The target is a MarR family DNA-binding transcriptional regulator from Actinomycetes.

Target sequence: MTNTHGQVGPAVDVPVDADVLRAGINGPGHLSRRLFQAHGRLWQDKLDDKLTGPQFTVLGVLCLEGPMDQRTLGEHARLDKSTTTPLLERLQQRELLDITKGETDKRRKILTITEKGRSMVAETAPLAVEVGESMLAPLSEAEREQLLRLLRKVC

Starting minibinder: SAEDERIKRQLYRDIVRAAAKYKEARAKAAASGDPDNPEFQKEIARRYYVFKFAVISYVKFVERNFGGGISDEEIDELFSLLN

Modelled complex:
């Protein structure tokens, strides 16, 4: 556990090199949590009384792709089943989508956005765009393009 | 399948209903003394996008489940419902 780059600790072992520890706590894990929190605060300011981010994504996918089963939706929205099921139940309770069972396989759930759901997406999509713009406002246009490009590479 | 046909018919009815609501929003603006009022224009735009989303849902569902796409002529006919 001694530092291999010129630091010598005599009798007391340091369990982890301080430079390694500092890199860990200031790395992409911490930065991504800060990015998520910053986006969340901006989202809350503009959209808290309307939709959560995941709710917006689910409704948007159904607007753009049409009805589909829950497995296919989870793939499009990049949500796992444990996250998706309670989210869909909440959206159904709000009458923003319908859930029906498949004719041949009654365990298959077919998801269809309602007119109220489409209206909610039409109302909220401009606000969601504004959130993204506000989040990246400190960046130049070139920096925004580069950031998004790099994030797509690693996600 | 019979389920896909039912869903397709419901999606088509959604398009027709959304077009009717768009035309209602336009008629309300026209019947007011102030048709260019931003609140009327905002509602008209909202109804237009609800219609457009309904068309997209229909087109994507048919492409995915019925082995062929909706032609440009058919899409133009759907948009003519706004007239």
């Amino acid at each position: 556990m001694t530092n291999t780059h010129g630091q010598v600790g005599p009798a007391v072992d340091v369990p982890v090199d301080a430079d390694v520890l500092r890199a860990g706590i200031n790395g992409p894990g911490h930065l991504s949590r800060r990015l998520f929190q910053a986006h969340g605060r901006l989202w809350q300011d503009k959209l808290d009384d309307k939709l959560t981010g995941p709710q917006f994504t689910v409704l948007g996918v159904l607007c753009l792709e049409g009805p589909m089963d829950q497995r296919t939706l989870g793939e499009h929205a990049r949500l796992d089943k444990s996250t998706t099921t309670p989210l869909l139940e909440r959206l159904q309770q709000r009458e923003l989508l319908d859930i029906t069972k498949g004719e041949t396989d009654k365990r298959r759930k077919i998801l269809t956005i309602t007119e109220k759901g489409r209206s909610m997406v039409a109302e909220t999509a401009p606000l969601a765009v504004e959130v993204g713009e506000s989040m990246l406002a400190p960046l130049s246009e070139a920096e925004r393009e580069q950031l998004l490009r790099l994030l797509r590479k690693v996600c | 399948s019979a389920e896909d046909e039912r869903i397709k018919r419901q999606l088509y009815r959604d398009i027709v209903r959304a077009a009717a609501k768009y035309k209602e929003a336009r008629a309300k603006a026209a019947a007011s003394g102030d048709p260019d009022n931003p609140e009327f224009q905002k509602e008209i735009a909202r109804r237009y996008y609800v219609f457009k989303f309904a068309v997209i849902s229909y087109v994507k569902f048919v492409e995915r489940n019925f082995g062929g796409g909706i032609s440009d002529e058919e899409i133009d006919e759907l948009f003519s419902l706004l007239n």

All structures and outcomes below are computed predictions, and none has been confirmed by experiment.

## Variant 1: p.Ala2Ser and p.Ser57Asn

Binder Ala2, in helix 1, only grazes target Glu103. Ser57, in helix 2, hydrogen bonds to target Arg118 and the backbone of target Leu62 and Cys63.

Predicted affinity is greatly diminished versus the parent, here the starting design. The model cannot place the variant reliably. My suspicion is that Asn is too large for the serine's niche, though the mutations are not tested separately.

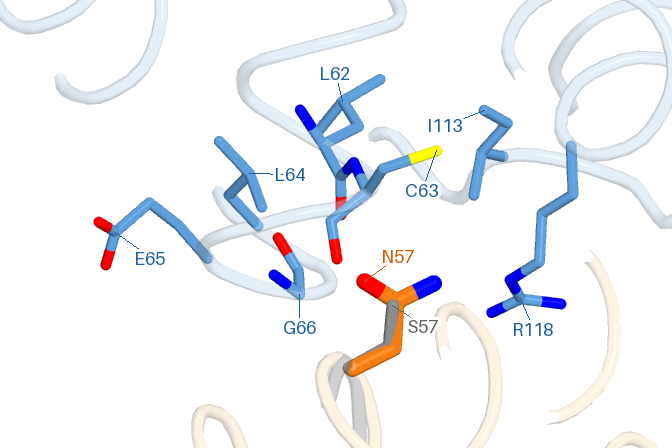
Close-up of p.Ser57Asn overlaid on the parent's pose near target Leu62, Cys63 and Arg118, with the old side chain gray, the new one orange and target residues blue. These views use one predicted model apiece and draw its polar contacts as dashes; only those that persist from model to model count as bonds in the text.

## Variant 2: p.Ala54Gln

Binder Ala54, in helix 2, rests against target Arg118.

Think of this mutation as a predicted downgrade to binding. Gln54 still touches Arg118, and binder Phe53 gains a backbone hydrogen bond to that arginine, while binder Arg64 gains a salt bridge to target Glu65. However, binder Asp14 loses its salt bridge to Arg118. The longer side chain probably disturbs how the arginine sits, at a cost the new bonds do not repay.

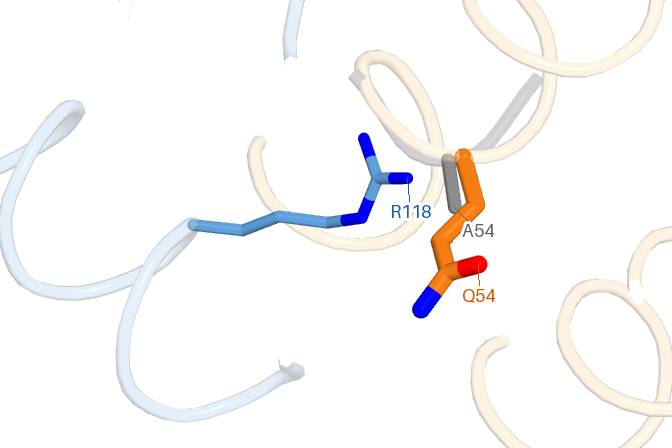
Close-up of p.Ala54Gln with target Arg118.

## Variant 3: p.Leu11Ala

Binder Leu11, in helix 1, leans on Pro67 in a target loop.

Relative to the parent, the mutation is predicted to favor complex formation, so this becomes the new parent. Ala11 has no steady contact with the target, and the contacts alone do not explain the gain. Perhaps less bulk lets the helices settle better, or alanine's strong helix preference helps.

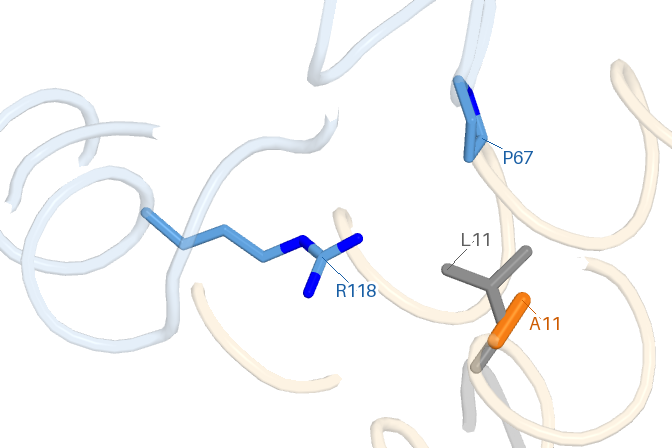
Close-up of p.Leu11Ala with target Pro67 and Arg118.

## Variant 4: p.Ser57Phe and p.Arg64Ala

Binder Ser57 bonds to target Leu62, Cys63 and Arg118. Further along helix 2, Arg64 hydrogen bonds to the backbone of target Glu65 and Pro67.

The prediction classes this pair as strongly affinity-reducing, and no dependable binding arrangement emerges. Neither new side chain can form hydrogen bonds, and the phenyl ring probably crowds the serine's site. Either mutation could be responsible.

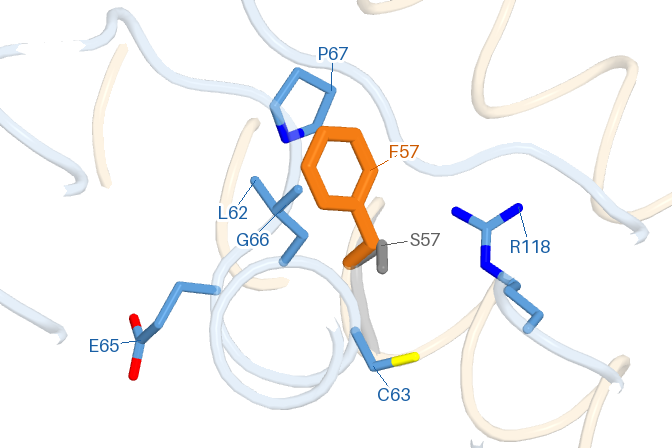
Close-up of p.Ser57Phe overlaid on the parent's pose near target Leu62, Cys63 and Arg118.

## Variant 5: p.Lys60Asn and p.Arg64Ile

Binder Lys60, in helix 2, lies against target Glu65. One turn later, Arg64 bonds to the backbone of target Glu65 and Pro67.

The variant's predicted affinity decreases sharply, and its position on the target becomes uncertain. Together the mutations remove long, positive side chains beside an acidic residue, and Ile offers no hydrogen bond donor. Lost reach and charge are a plausible shared cause.

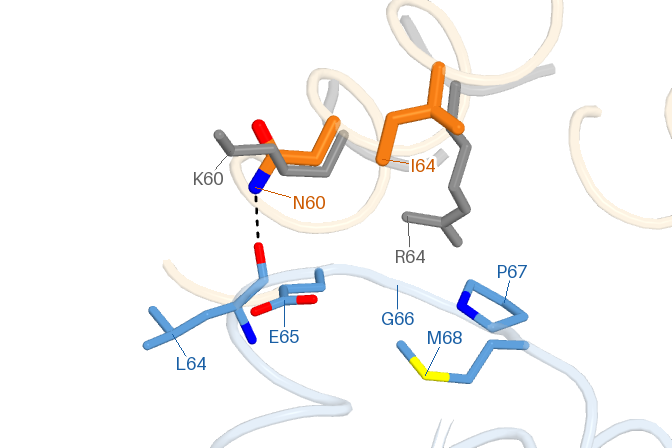
Close-up of p.Lys60Asn and p.Arg64Ile with target Leu64 through Met68.

## Variant 6: p.Phe61Tyr and p.Arg64Pro

Both binder positions face the same target loop from helix 2. Phe61 sits against target Pro67, and Arg64 bonds to the backbone of target Glu65 and Pro67.

What follows from these changes is a severe predicted impairment of binding, with no trustworthy model of the complex. Proline is the likelier culprit, since it removes the arginine's bonds and tends to break helices, whereas Tyr only adds a hydroxyl.

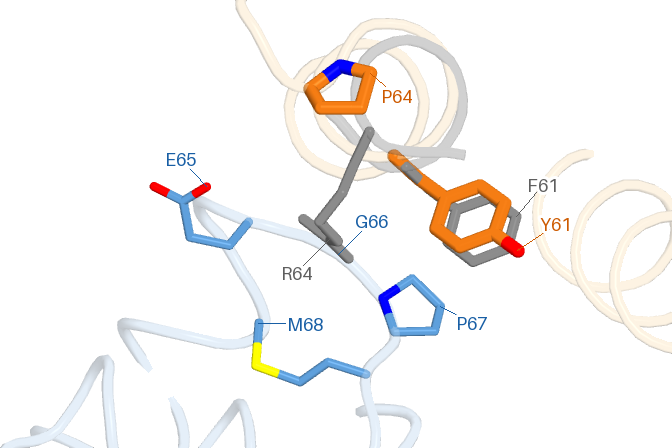
Close-up of p.Arg64Pro and p.Phe61Tyr overlaid on the parent's pose near target Glu65 through Met68.

## Variant 7: p.Asp36Gly and p.Tyr49Thr

Binder Asp36 sits in a loop and makes no lasting target contact. Tyr49, in helix 2, just brushes target Ala122.

Predicted affinity improves over the parent, and both mutations are carried forward. Thr49 now fits against Ala122, while Gly36 remains out of contact. A compact side chain may suit this helical surface better than a large ring, but glycine could also help by relaxing the binder's loop.

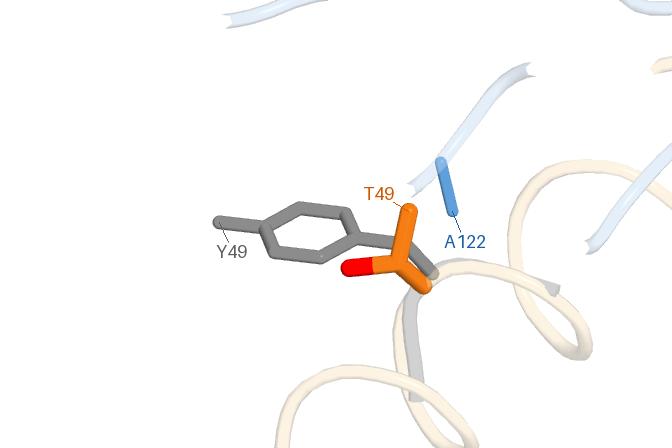
Close-up of p.Tyr49Thr with target Ala122.

## Variant 8: p.Val50Glu and p.Phe53Gln

In binder helix 2, Val50 lies against target Arg118 and Ser119. Phe53 nestles among target Cys63, Arg118, Val121 and Ala122.

Count this pair as a major predicted downgrade to binding. The model finds no convincing placement. Both mutations put polar groups where hydrophobic ones cover the target, and stripping water from such groups is costly without good bonding partners. That probably matters more than any attraction between Glu50 and Arg118.

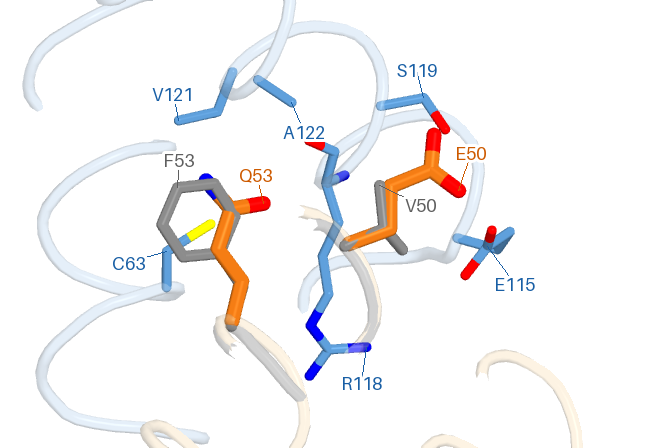
Close-up of p.Phe53Gln and p.Val50Glu overlaid on the parent's pose near target Cys63, Arg118, Ser119, Val121 and Ala122.

## Variant 9: p.Arg46Ile and p.Phe61Tyr

Binder Arg46, in helix 2, hydrogen bonds to target Ser119, and Phe61 contacts target Pro67.

Compared with the parent, the pair appears in the model to favor complex formation, and it becomes the new parent. Ile46 lies against target Glu123, and Tyr61 keeps the Pro67 contact. Binder Arg47 picks up a hydrogen bond to Ser119, and binder Glu3 gains a close contact with target Glu103.

Ile may add nonpolar contact while Arg47 takes over the polar job, though neither mutation can claim the gain alone. Tyr61 is at least tolerated, which points further to proline as the problem in variant 6.

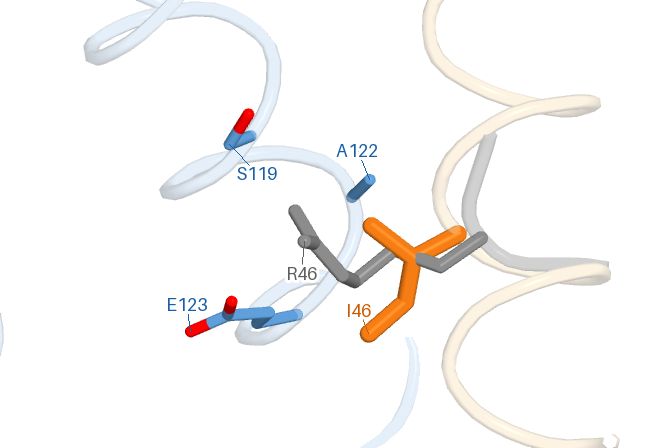
Close-up of p.Arg46Ile with target Ser119, Ala122 and Glu123.

## Variant 10: p.Ile7Val and p.Thr49Gly

Binder Ile7, in helix 1, touches target Pro67, and Thr49 touches target Ala122.

This pair is classed as affinity-reducing in the prediction. Val7 still reaches Pro67, but Gly49 loses contact with the target, and binder Ile46 shifts from target Glu123 to Ser119. Glycine probably leaves a gap and weakens helix 2, although the shorter Val7 may contribute too.

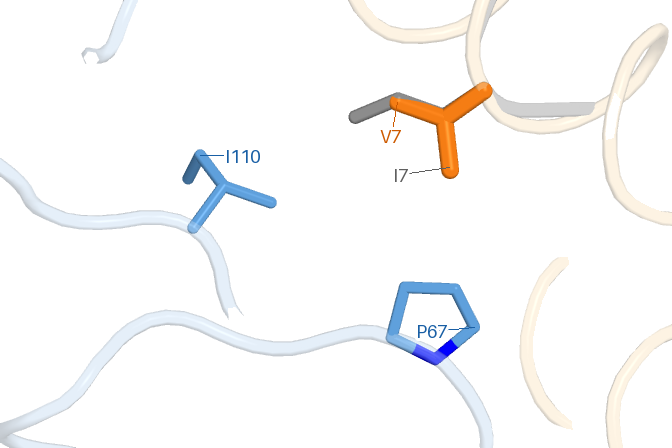
Close-up of p.Ile7Val with target Pro67 and Ile110.

## Variant 11: p.Val50Gln

Binder Val50 covers part of the target helix at Arg118 and Ser119.

Modelled affinity falls steeply, and the binder no longer has a well-defined place on the target. This single mutation shows that changing position 50 is enough to cause such a drop. Gln is uncharged, so together with Glu in variant 8, it suggests that length or polarity is the trouble.

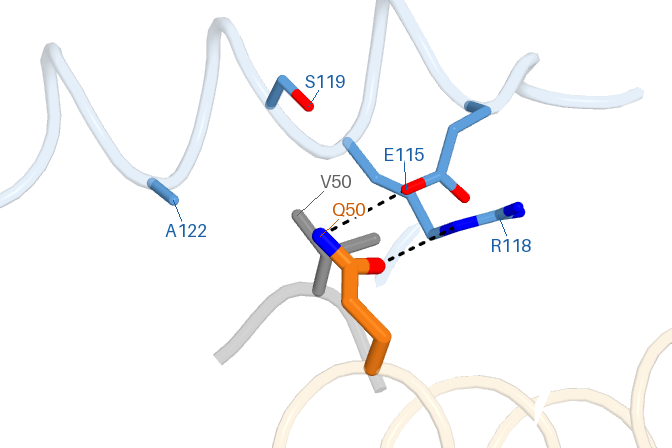
Close-up of p.Val50Gln with target Glu115, Arg118, Ser119 and Ala122.

## Variant 12: p.Ile46Val and p.Ser57Asp

Binder Ile46 contacts target Glu123. Ser57 bonds to target Arg118 and the backbone of target Leu62 and Cys63.

The predicted consequence for binding is heavy impairment, and the complex cannot be modelled with confidence. Val is a modest trim, so I suspect Asp57. It is larger than serine and normally cannot donate a hydrogen bond to backbone carbonyls, which would instead repel its charge.

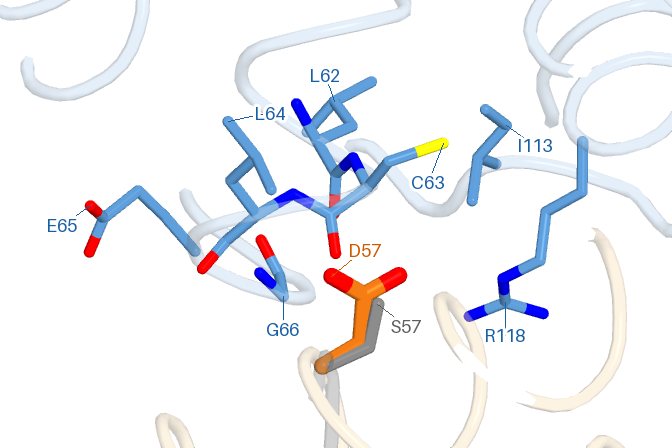
Close-up of p.Ser57Asp overlaid on the parent's pose near target Leu62, Cys63 and Arg118.

## Variant 13: p.Glu3Asp

Binder Glu3, in helix 1, forms a salt bridge with target Arg108. It also touches target Glu103 and bonds to its backbone, despite their like charges.

Predicted affinity stays about the same, and the parent is kept. Asp3 loses the salt bridge but retains the Glu103 interactions, including the close like charge, and adds contact with target Gly102. The bridge seems dispensable, or the new contact offsets its loss.

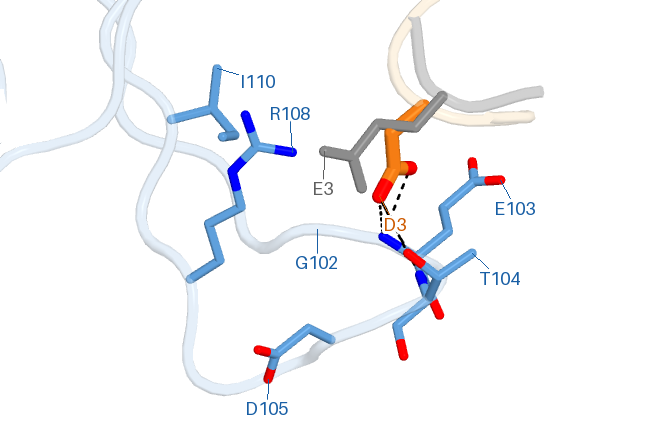
Close-up of p.Glu3Asp with target Gly102, Glu103 and Arg108.

## Variant 14: p.Glu3Asn and p.Arg64Tyr

Binder Glu3 engages target Glu103 and Arg108, while Arg64 bonds to the backbone of target Glu65 and Pro67.

Treat this pair as a large predicted downgrade to binding. Asn3 still touches Glu103 and shares a backbone hydrogen bond with it, but lacks the Arg108 bridge. Tyr64 makes no steady target contact. Binder Arg6 loses its salt bridge to Glu103, while binder Lys21 gains contact with target Glu115. Loosening the hold on both target loops at once may explain the size of the loss.

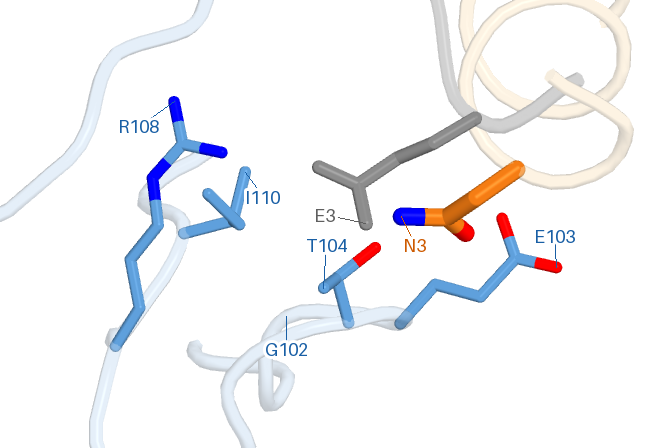
Close-up of p.Glu3Asn with target Gly102, Glu103 and Arg108.

## Variant 15: p.Phe53Tyr

Binder Phe53 occupies the patch formed by target Cys63, Arg118, Val121 and Ala122.

Relative to the parent, the mutation is predicted to strongly disfavor complex formation, leaving no credible docking arrangement. Only a hydroxyl is added, so this largely nonpolar site probably has no room or bonding partner for it. The same substitution is tolerated at binder position 61, which shows how much the surroundings matter.

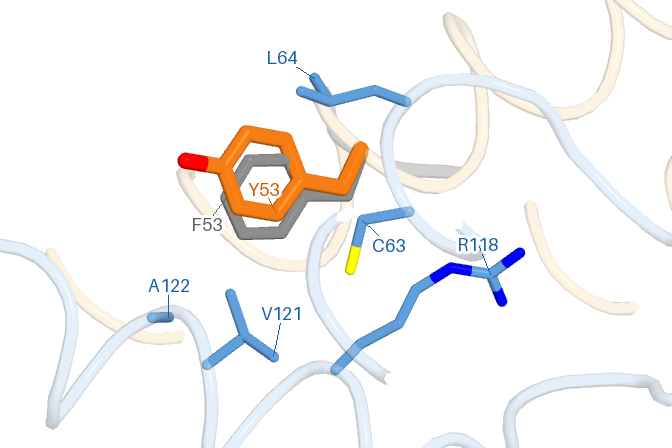
Close-up of p.Phe53Tyr overlaid on the parent's pose near target Cys63, Arg118, Val121 and Ala122.

## Variant 16: p.Arg64Tyr

The binder's Arg64, which bonds to the backbone of target Glu65 and Pro67, is now changed alone.

The prediction puts this mutant in the affinity-reducing class. Tyr64 hydrogen bonds to Glu65 but loses the link to Pro67. A hydroxyl seems a poor substitute for arginine's flexible, charged array of donors. The drop is smaller than in variant 14, suggesting that p.Glu3Asn adds to the damage there.

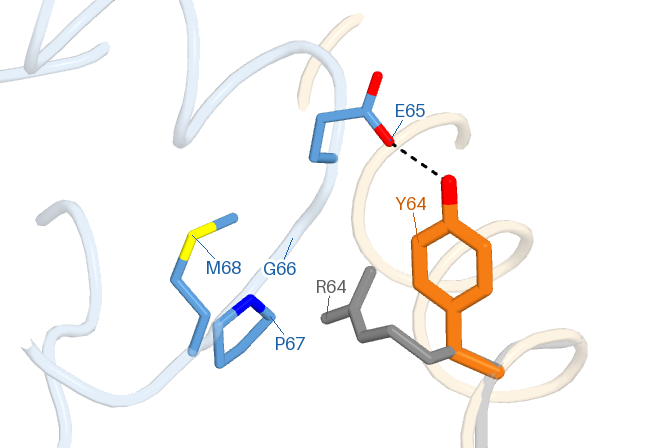
Close-up of p.Arg64Tyr with target Glu65 through Met68.

## Variant 17: p.Arg47Tyr and p.Ser57Phe

Binder Arg47, in helix 2, forms a salt bridge with target Glu115 and a hydrogen bond with target Ser119. Ser57 bonds to target Leu62, Cys63 and Arg118.

Computed affinity decreases drastically, and the binding mode is unresolved. Tyr cannot maintain the salt bridge, and Phe again puts a bulky ring at a small polar site. Every variant replacing Ser57 fares very poorly, though each also carries another mutation.

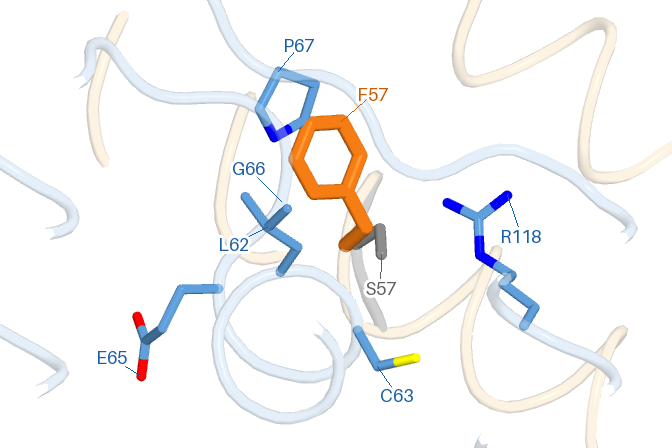
Close-up of p.Ser57Phe overlaid on the parent's pose near target Leu62, Cys63 and Arg118.

## What the predictions favor

The best design is variant 9, carrying p.Leu11Ala, p.Asp36Gly, p.Arg46Ile, p.Tyr49Thr and p.Phe61Tyr. It is predicted to bind far better than the starting design, with a confidently modelled interface.

Final sequence: SAEDERIKRQAYRDIVRAAAKYKEARAKAAASGDPGNPEFQKEIAIRYTVFKFAVISYVKYVERNFGGGISDEEIDELFSLLN

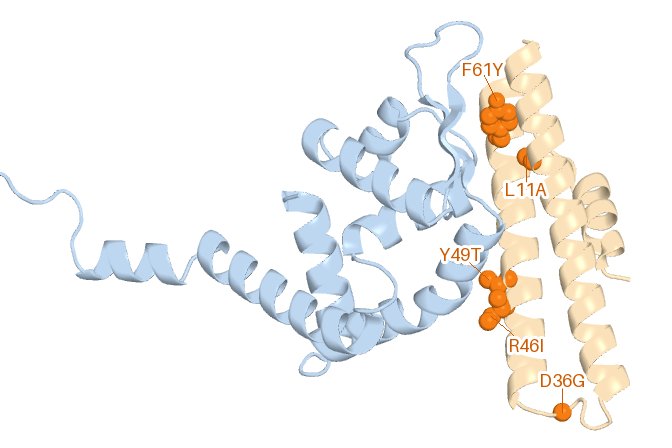
The whole final complex, with the target pale blue, the binder pale orange and side chains that differ from the start as orange spheres.

Binder helix 2 carries most of the interface. At its center, the predictions favor compact, hydrophobic Val50 against target Arg118 and Ser119, and Phe53 against target Cys63, Val121 and Ala122. Small side chains are preferred nearby: Ala54 beside target Arg118, and probably Ser57 for bonding to the target backbone.

Around this center, the favored design uses binder Ile46 and Thr49 to cover target Glu123 and Ala122, and an aromatic ring at binder position 61 against target Pro67. Arg64 is preferred for gripping that loop's backbone. Binder Arg47 and Lys60 meet target Glu115 and Glu65, though neither is tested alone.

In helix 1, the predictions favor Ala over Leu at 11 and accept either acidic residue at 3. The final design also keeps binder Ile7 against target Pro67, and Asp14 and Arg6 paired with target Arg118 and Glu103.

The predictions argue against polar replacements at binder positions 50 and 53, added bulk at 54 or 57, and giving up Arg64. Glycine or proline within helix 2 also looks risky.